Binder swaps against a DUF600 family protein

The target is a DUF600 family protein from Thermomonosporaceae.

Target sequence: MSEQLNPADQNRLLEEMTLVLVHSLPAAWQECVVVHRSVGSHGETLGQVRKVSGPGLPSLWTPPPALGELFARLRSGMYADGLGTWFSAKFRLTYPFSYQVEYDRENEPKWASPPPPDAYAEELRLHPRGAENVPDWLREKQQPSGGQ

Starting minibinder sequence: MSSRSSLSAEAGRRAMAAFVSLAEEFRAAFRGAVFSGEVVEELVPVSPEQYEAVRRVYDSFGEDELQLENEDYAVQFRLEPDGVVVRFIPLRR

Structure prediction before any mutation:
């Protein structure tokens, strides 16, 4: 199940995300930012949309469920043996079709919806890392609550 | 596999729903001003749980100001030490 996606396959998924977004976004959109964060089986996908009119403030926007599924496939396909996969992705789409994506394989996600404690150990089981590649925050959180 | 995708979408919907629920509470409180077409801004004391829910959404995007919007109005939130500044902006004339 964890076959690595080559760059062309990764780009195809990103183009599919663009298509899903363009078909779902409200009228007059100018910029859409979607953030996806995962550890183990826990994940969250949140969006915001900035429109042409108004003060330029982004509005919170719920991406279609298909987008979370595409991020999950991308995340799994970007797993690298001993190196894990990314924890956070930010996808920025600018009208009409221009996108940029950023990944974070190191830092603890700034969760809107914090995961259950057992998700961190599950992450290391699903996406193993060599000991030197496990971030300190993940090493600490995957351990049971100790030192009471 | 589909349960993994469902969980990811569900978590995002939960975060959004908490924020929307907070906005709906404040919209009810300011109903008359919103329907008059005036911009209304007020510091509203909120529970620590509500404060944290707003803070987590802002931190999630790395933004200083965010809003919720529908066809009729926009609601903007700004965190202050003593509560949340809520600003209703009518969008319909």
């Amino acid at each position: 199940m964890s076959e690595q996606l080559n760059p062309a396959d990764q780009n195809r998924l990103l183009e599919e995300m663009t298509l899903v977004l363009v078909h779902s976004l409200p009228a007059a959109w100018q910029e859409c930012v979607v953030v996806h964060r995962s550890v183990g089986s826990h994940g969250e996908t949140l969006g915001q949309v900035r429109k042409v009119s108004g003060p330029g403030l982004p509005s919170l926007w719920t991406p279609p469920p298909a987008l979370g599924e595409l991020f999950a496939r991308l995340r799994s396909g970007m797993y690298a043996d001993g190196l894990g996969t990314w924890f956070s992705a930010k996808f920025r789409l600018t009208y009409p079709f221009s996108y940029q994506v950023e990944y974070d394989r190191e830092n603890e996600p700034k969760w809107a919806s914090p995961p259950p404690p057992d998700a961190y150990a599950e992450e290391l089981r699903l996406h193993p890392r060599g000991a030197e590649n496990v971030p300190d925050w993940l090493r600490e959180k995957q351990q049971p609550s100790g030192g009471q | 596999m589909s349960s993994r995708s469902s969980l990811s979408a569900e978590a995002g919907r939960r975060a959004m729903a908490a924020f929307v629920s907070l906005a709906e509470e404040f919209r009810a409180a300011f109903r008359g001003a919103v329907f008059s077409g005036e911009v209304v801004e007020e510091l509203v004391p909120v529970s620590p749980e509500q404060y944290e829910a707003v803070r987590r959404v802002y931190d999630s995007f790395g933004e200083d100001e965010l809003q919720l919007e529908n066809e009729d109005y926009a609601v903007q939130f700004r965190l202050e030490p003593d509560g949340v500044v809520v600003r209703f902006i009518p969008l319909r004339r």

Nothing here was measured: the structures and the effects on binding are all computed predictions.

1. The starting design is the first template. Binder G12, in helix 1, grazes target T45. Binder Q67, in strand 2, pairs its backbone with target P58 and L60, rests against L57 and S59, and hydrogen-bonds to S59. Could G12N/Q67S boost predicted affinity? Result: No, it likely reduces binding. The complex can no longer be placed reliably. Asparagine may crowd the helix, or serine may be too short to cover target L57.

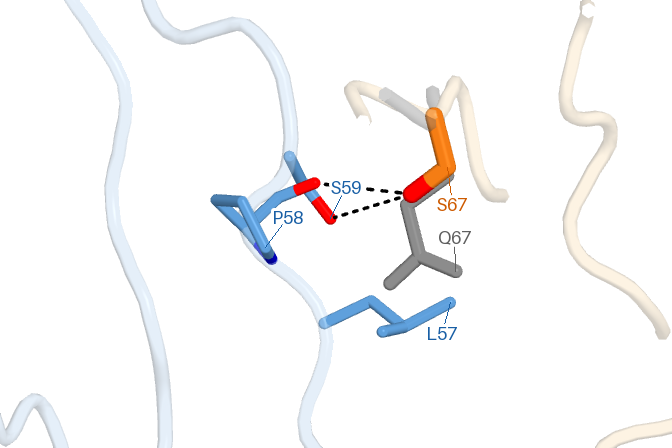
Q67S near target L57, P58 and S59, with the old side chain gray, the new one orange and target residues blue. Dashes in these pictures mark polar contacts in a single prediction; the description keeps to bonds found in a majority of the models.

2. Binder L7, in helix 1, brushes target S41 and G43, while F61, in helix 3, nestles among target V35, L46, G47, Q48 and L60. Label L7S/F61S as a predicted gain, loss or neutral change. Result: Loss. No dependable binding arrangement emerges. Replacing the phenyl ring with a small polar group probably leaves a largely hydrophobic patch uncovered.

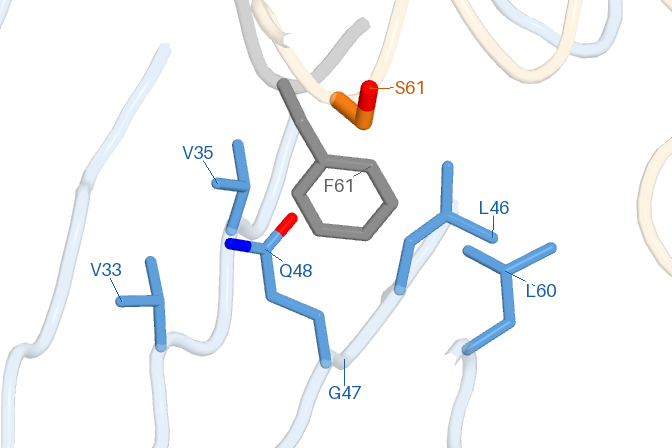
F61S with target V33, V35, L46, G47, Q48 and L60.

3. Binder S60, in helix 3, hydrogen-bonds to target R37, partly through its backbone. Binder loop residue E63 touches and hydrogen-bonds to target Q48. Is the target expected to be bound less tightly after S60K/E63R? Result: Yes, less tightly. The docking becomes uncertain. Both swaps add positive charge, and the lysine in particular may be repelled by target R37.

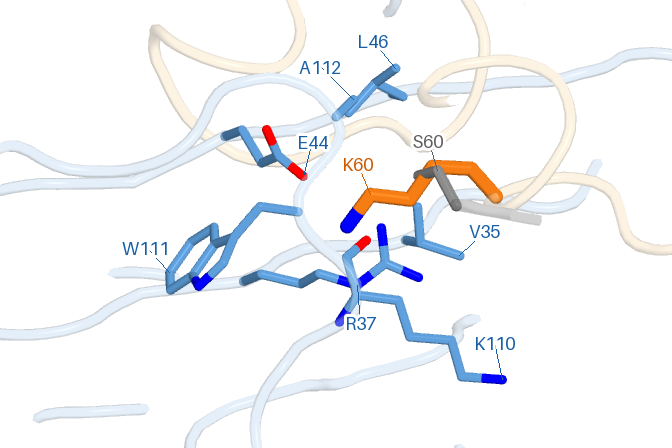
S60K, overlaid on the template's pose, near target R37, E44 and K110.

4. Binder A11, in helix 1, lies against target E44, and Q67 lines target L57 to L60. Does A11T/Q67M weaken or strengthen the modelled association? Result: Weakens it. The binder's position is left in doubt. Methionine has about glutamine's length but lacks its hydrogen-bonding amide, and branched threonine suits a helix less well than alanine, so either could be responsible.

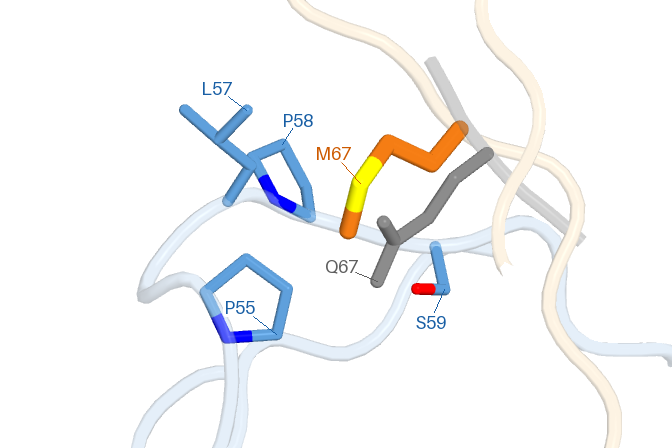
Q67M beside target P55, L57, P58 and S59.

5. In helix 1, binder A9 has no lasting target contact, and M16 leans on target L60 and W61. Characterise the predicted effect of A9L/M16F on binding. Result: Neutral, with binding about unaltered. Binder L9 stays clear of the target, while F16 keeps the old contacts and adds target L46. This hydrophobic surface seems to accept a ring without rewarding it, and the template stays.

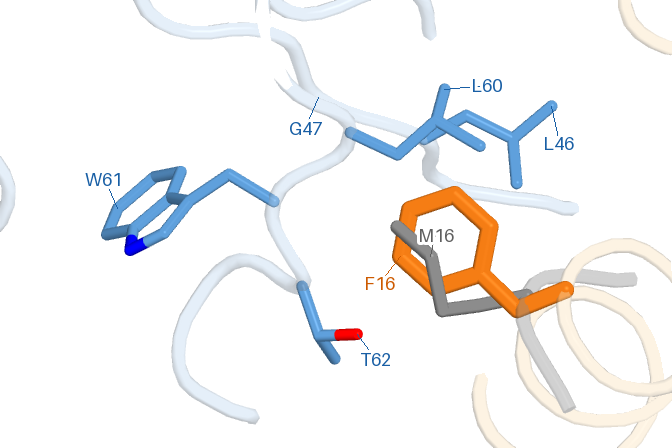
M16F with target L46, L60 and W61.

6. Binder G12 only just reaches target T45, and D59, in helix 3, only just reaches target K110. Could G12V/D59E raise the computed affinity? Result: No, binding likely falls. The complex has no trustworthy geometry. Since D59E keeps its charge, valine is the likelier suspect: as in step 1, a side chain at binder position 12 may hold the helix off the target.

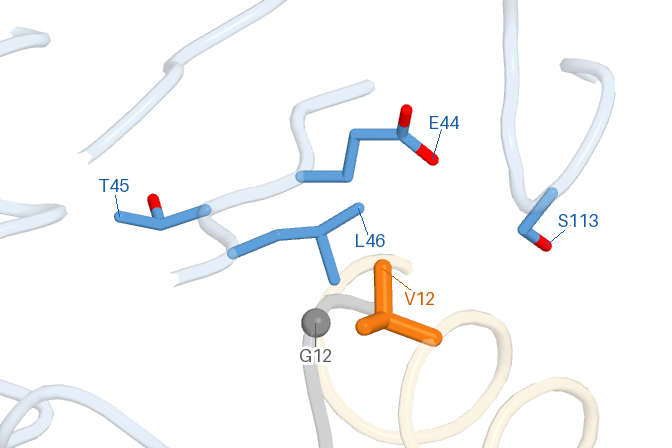
G12V near target E44, T45, L46 and S113.

7. Binder A15, in helix 1, lightly touches target L46 and A112, and Q67 pairs with the target backbone. Is A15G/Q67P a gain, a loss or neutral for predicted binding? Result: A large loss. No convincing placement remains. Proline lacks the backbone NH needed for the strand pairing, which probably breaks, and glycine may also loosen the helix.

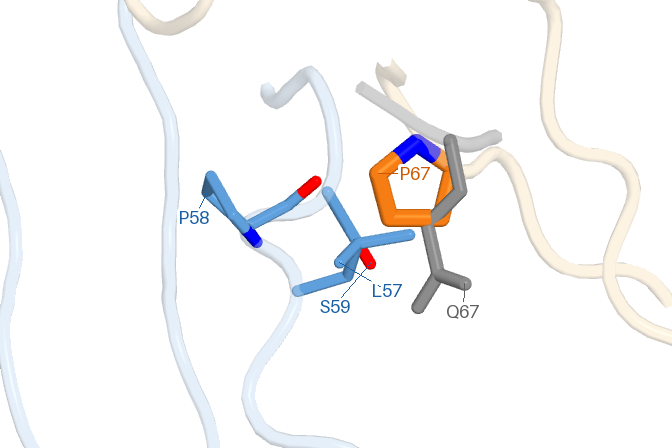
Q67P, overlaid on the template's pose, beside target L57, P58 and S59.

8. In strand 2, binder Q67 contacts target L57 to L60, and its neighbour L68 sits against target L60. Should looser binding be expected after Q67W/L68A? Result: Yes, looser. The fit between the chains is unresolved. Tryptophan discards the amide, and alanine probably leaves target L60 less covered. Every replacement of Q67 has fared worse, though always alongside another swap.

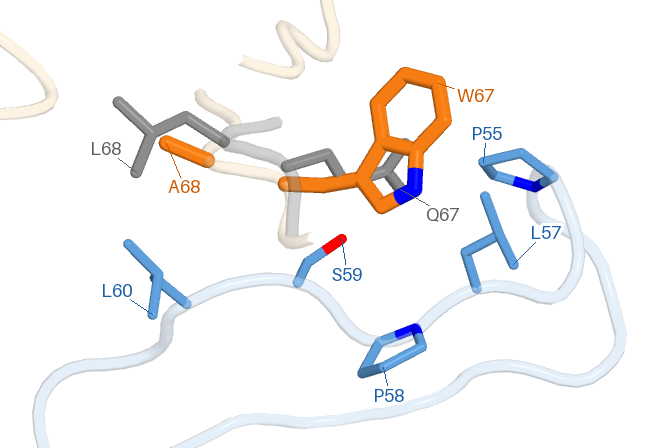
Q67W/L68A with target L57, P58, S59 and L60.

9. Binder A11 meets target E44, and E63 hydrogen-bonds to target Q48. Is A11S/E63D predicted to weaken or strengthen the association? Result: It does neither. Binder S11 still meets target E44 and adds hydrogen bonds to the G43 backbone and, through its own backbone, to S113. The shorter D63 lets go of target Q48, which binder L66 now touches. Gains and losses may cancel, and the template is unchanged.

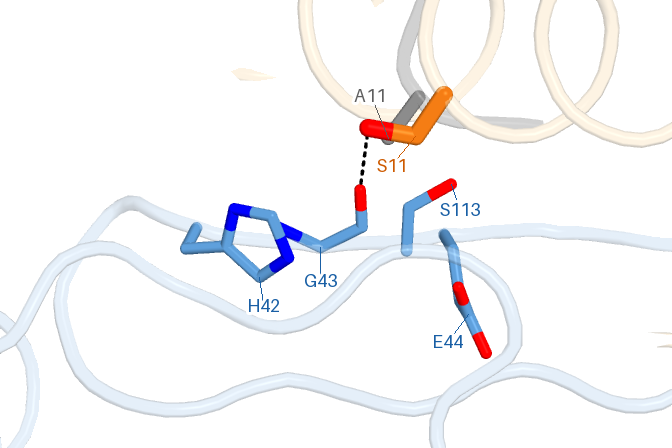
A11S among target H42, G43, E44 and S113.

10. Binder L7 skims target S41 and G43, and E80, in strand 3, has no regular target partner. How does L7S/E80D affect modelled binding? Result: Favourably, and this becomes the template. Binder S7 skims only target G43, and D80 makes no contact. Next door, binder S8 gains contact with target E44 and a backbone-to-backbone hydrogen bond with T45, perhaps because the helix settles closer without the leucine. With L7S tolerated here, F61S looks like the cause of the loss in step 2.

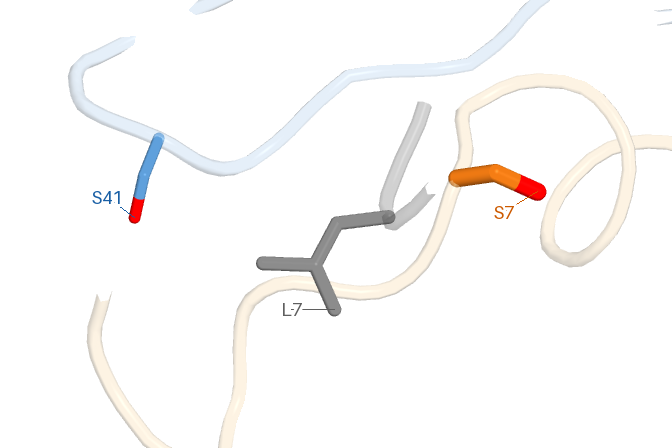
L7S near target S41.

11. Binder S5, in helix 1, makes no consistent contact in this template, and S60 bonds to target R37 through its backbone. Could S5I/S60Y boost predicted affinity? Result: No, binding likely stays level. Binder I5 stays off the target. Y60 keeps the R37 bond, spreads over target V35, R37, E44, L46 and A112, and hydrogen-bonds to the V35 and E44 backbones. Binder D59 also meets target K110. However, binder S8 and R56 lose their bonds to the backbones of target T45 and A112, respectively, which may offset the gains. The template stands.

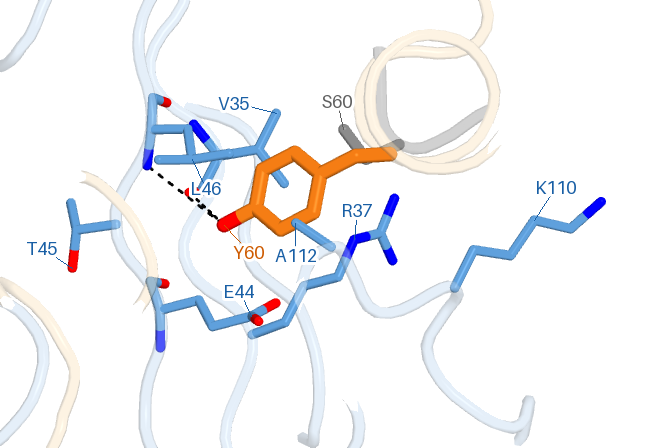
S60Y with target V35, R37, E44, L46 and A112.

12. Neither binder S36, in helix 2, nor V39, in a loop, holds on to the target. Label S36R/V39E as gain, loss or neutral for computed binding. Result: Gain, and both swaps enter the template. The new side chains also stay off the target, though binder M16 now reaches target T62. The contacts hardly explain the gain; charged surface residues may favour the binder's own fold.

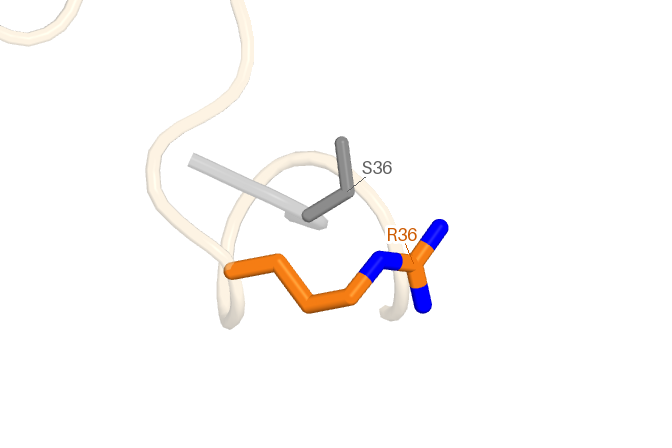
S36R, with no target residue near enough to be drawn.

13. In helix 1, binder A15 now rests on target A112, and F19 on target L60. Is the target predicted to be held less tightly after A15S/F19Y? Result: Yes, much less tightly. The binding arrangement can no longer be trusted. Each swap adds a hydroxyl at a nonpolar contact, where burying it without a partner would probably be costly. Their separate effects are unknown.

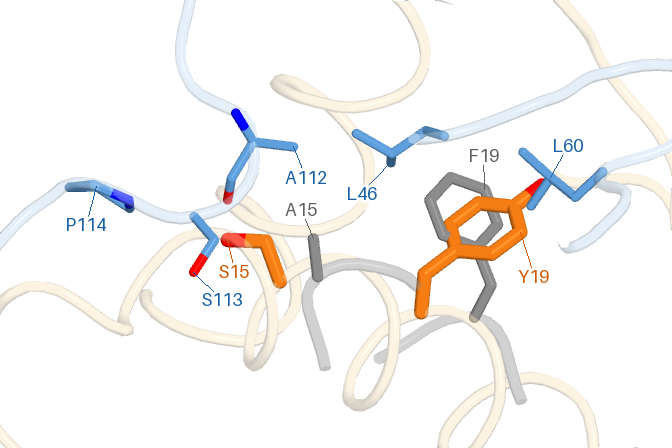
A15S/F19Y, overlaid on the template's pose, near target L46, L60 and A112.

14. Binder M16 touches target L60 and T62, and the S60 backbone bonds to target R37. Does M16I/S60A weaken or strengthen the predicted association? Result: Strengthens it, giving a new template. Binder I16 touches only target L60, and A60 keeps the R37 bond, which needs no hydroxyl. Neither swap adds a contact. Alanine may steady helix 3, or the less flexible isoleucine may sit better on target L60.

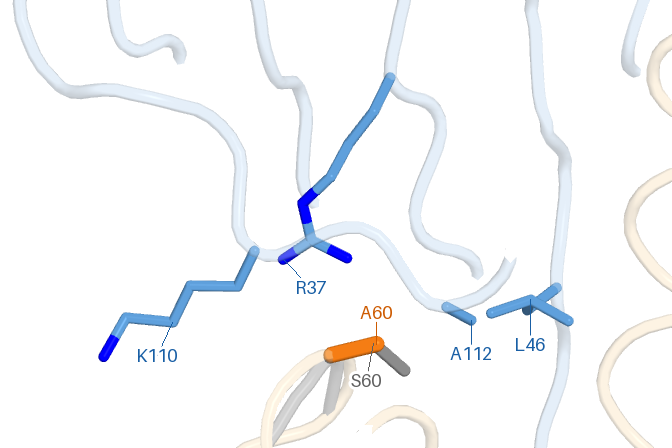
S60A near target R37, L46, K110 and A112.

15. Early in helix 1, binder S3 has no stable target contact, and S7 grazes target G43. Characterise the expected effect of S3F/S7D on binding. Result: Neutral, so the template is kept. Binder F3 finds no partner, and D7 grazes target G43 as serine did. These side chains seem too peripheral to matter much.

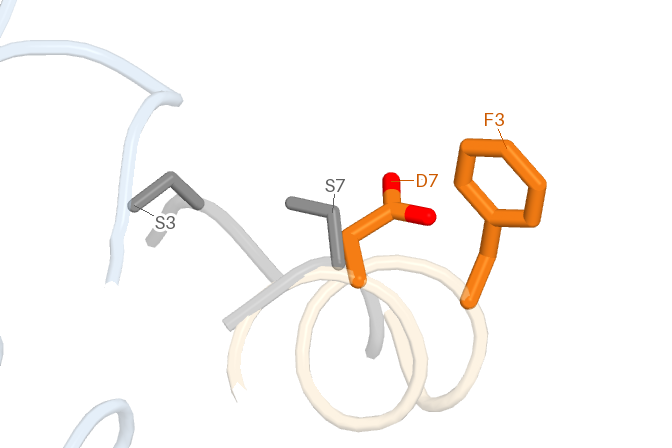
S3F/S7D, with the old binder overlaid on the new pose and no target residue close enough to show.

16. Binder Y58, in helix 3, and I89, in strand 4, both lack persistent target contacts. Could Y58L/I89V improve modelled affinity? Result: Yes, it likely boosts binding, and the template takes both swaps. Neither new residue engages the target, but binder E63 now touches target P58, and binder L66 touches target L60. Repacking within the binder may present that loop and strand better.

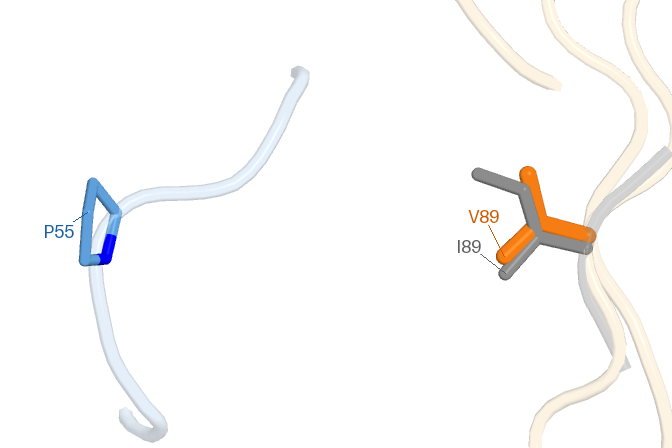
I89V near target P55.

17. Binder R4, in helix 1, brushes target S41, and I16 sits on target L60. Label R4E/I16Y as a predicted gain, loss or neutral change. Result: Neutral, and the template stays. Binder E4 leaves the target. Y16 covers target L46 and L60 and hydrogen-bonds to the G47 and W61 backbones, but binder A9 loses target P65 and binder L66 loses target L60. As in step 5, a ring here adds contacts without evident benefit.

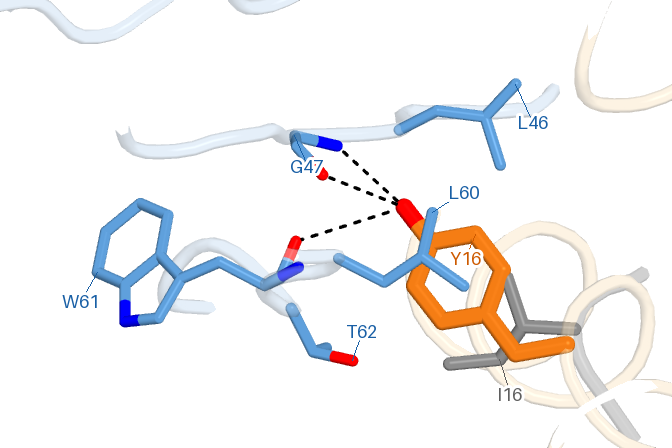
I16Y with target L46, G47, L60 and W61.

The best design is the template from step 16, carrying L7S/M16I/S36R/V39E/Y58L/S60A/E80D/I89V. Its interface is confidently modelled, and it is predicted to bind far better than the start.

Final sequence: MSSRSSSSAEAGRRAIAAFVSLAEEFRAAFRGAVFRGEEVEELVPVSPEQYEAVRRVLDAFGEDELQLENEDYAVQFRLDPDGVVVRFVPLRR

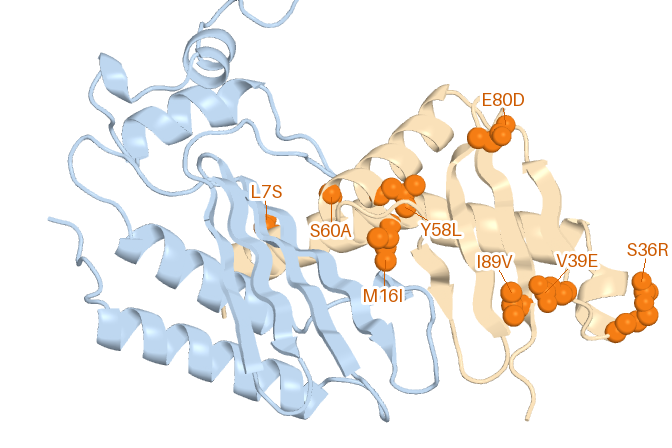
The final complex, with the target pale blue, the binder pale orange and the side chains that differ from the start as orange spheres.

The predictions favour a binder that surrounds target L60 with nonpolar side chains, here I16, F19, F61, L66 and L68, with F61 also covering target V35 and L46. Beside these, binder strand 2 pairs with target P58 and L60 through Q67, whose glutamine appears worth keeping, while binder E69 forms a salt bridge with target K51.

Small residues suit helix 1 along target G43 to T45 and A112: serine at 7 and 8, glycine at 12 and alanine at 15. Alanine at binder position 60 suffices for the backbone bond to target R37. Aromatic rings at 16 or 60 add contacts without predicted gain, whereas swaps away from the interface can help.

Since swaps came in pairs, the cautions are inferences. The predictions argue against replacing binder Q67, especially with proline, shrinking F61 or L68, enlarging G12, adding hydroxyls at 15 and 19, and placing positive charges at 60 and 63.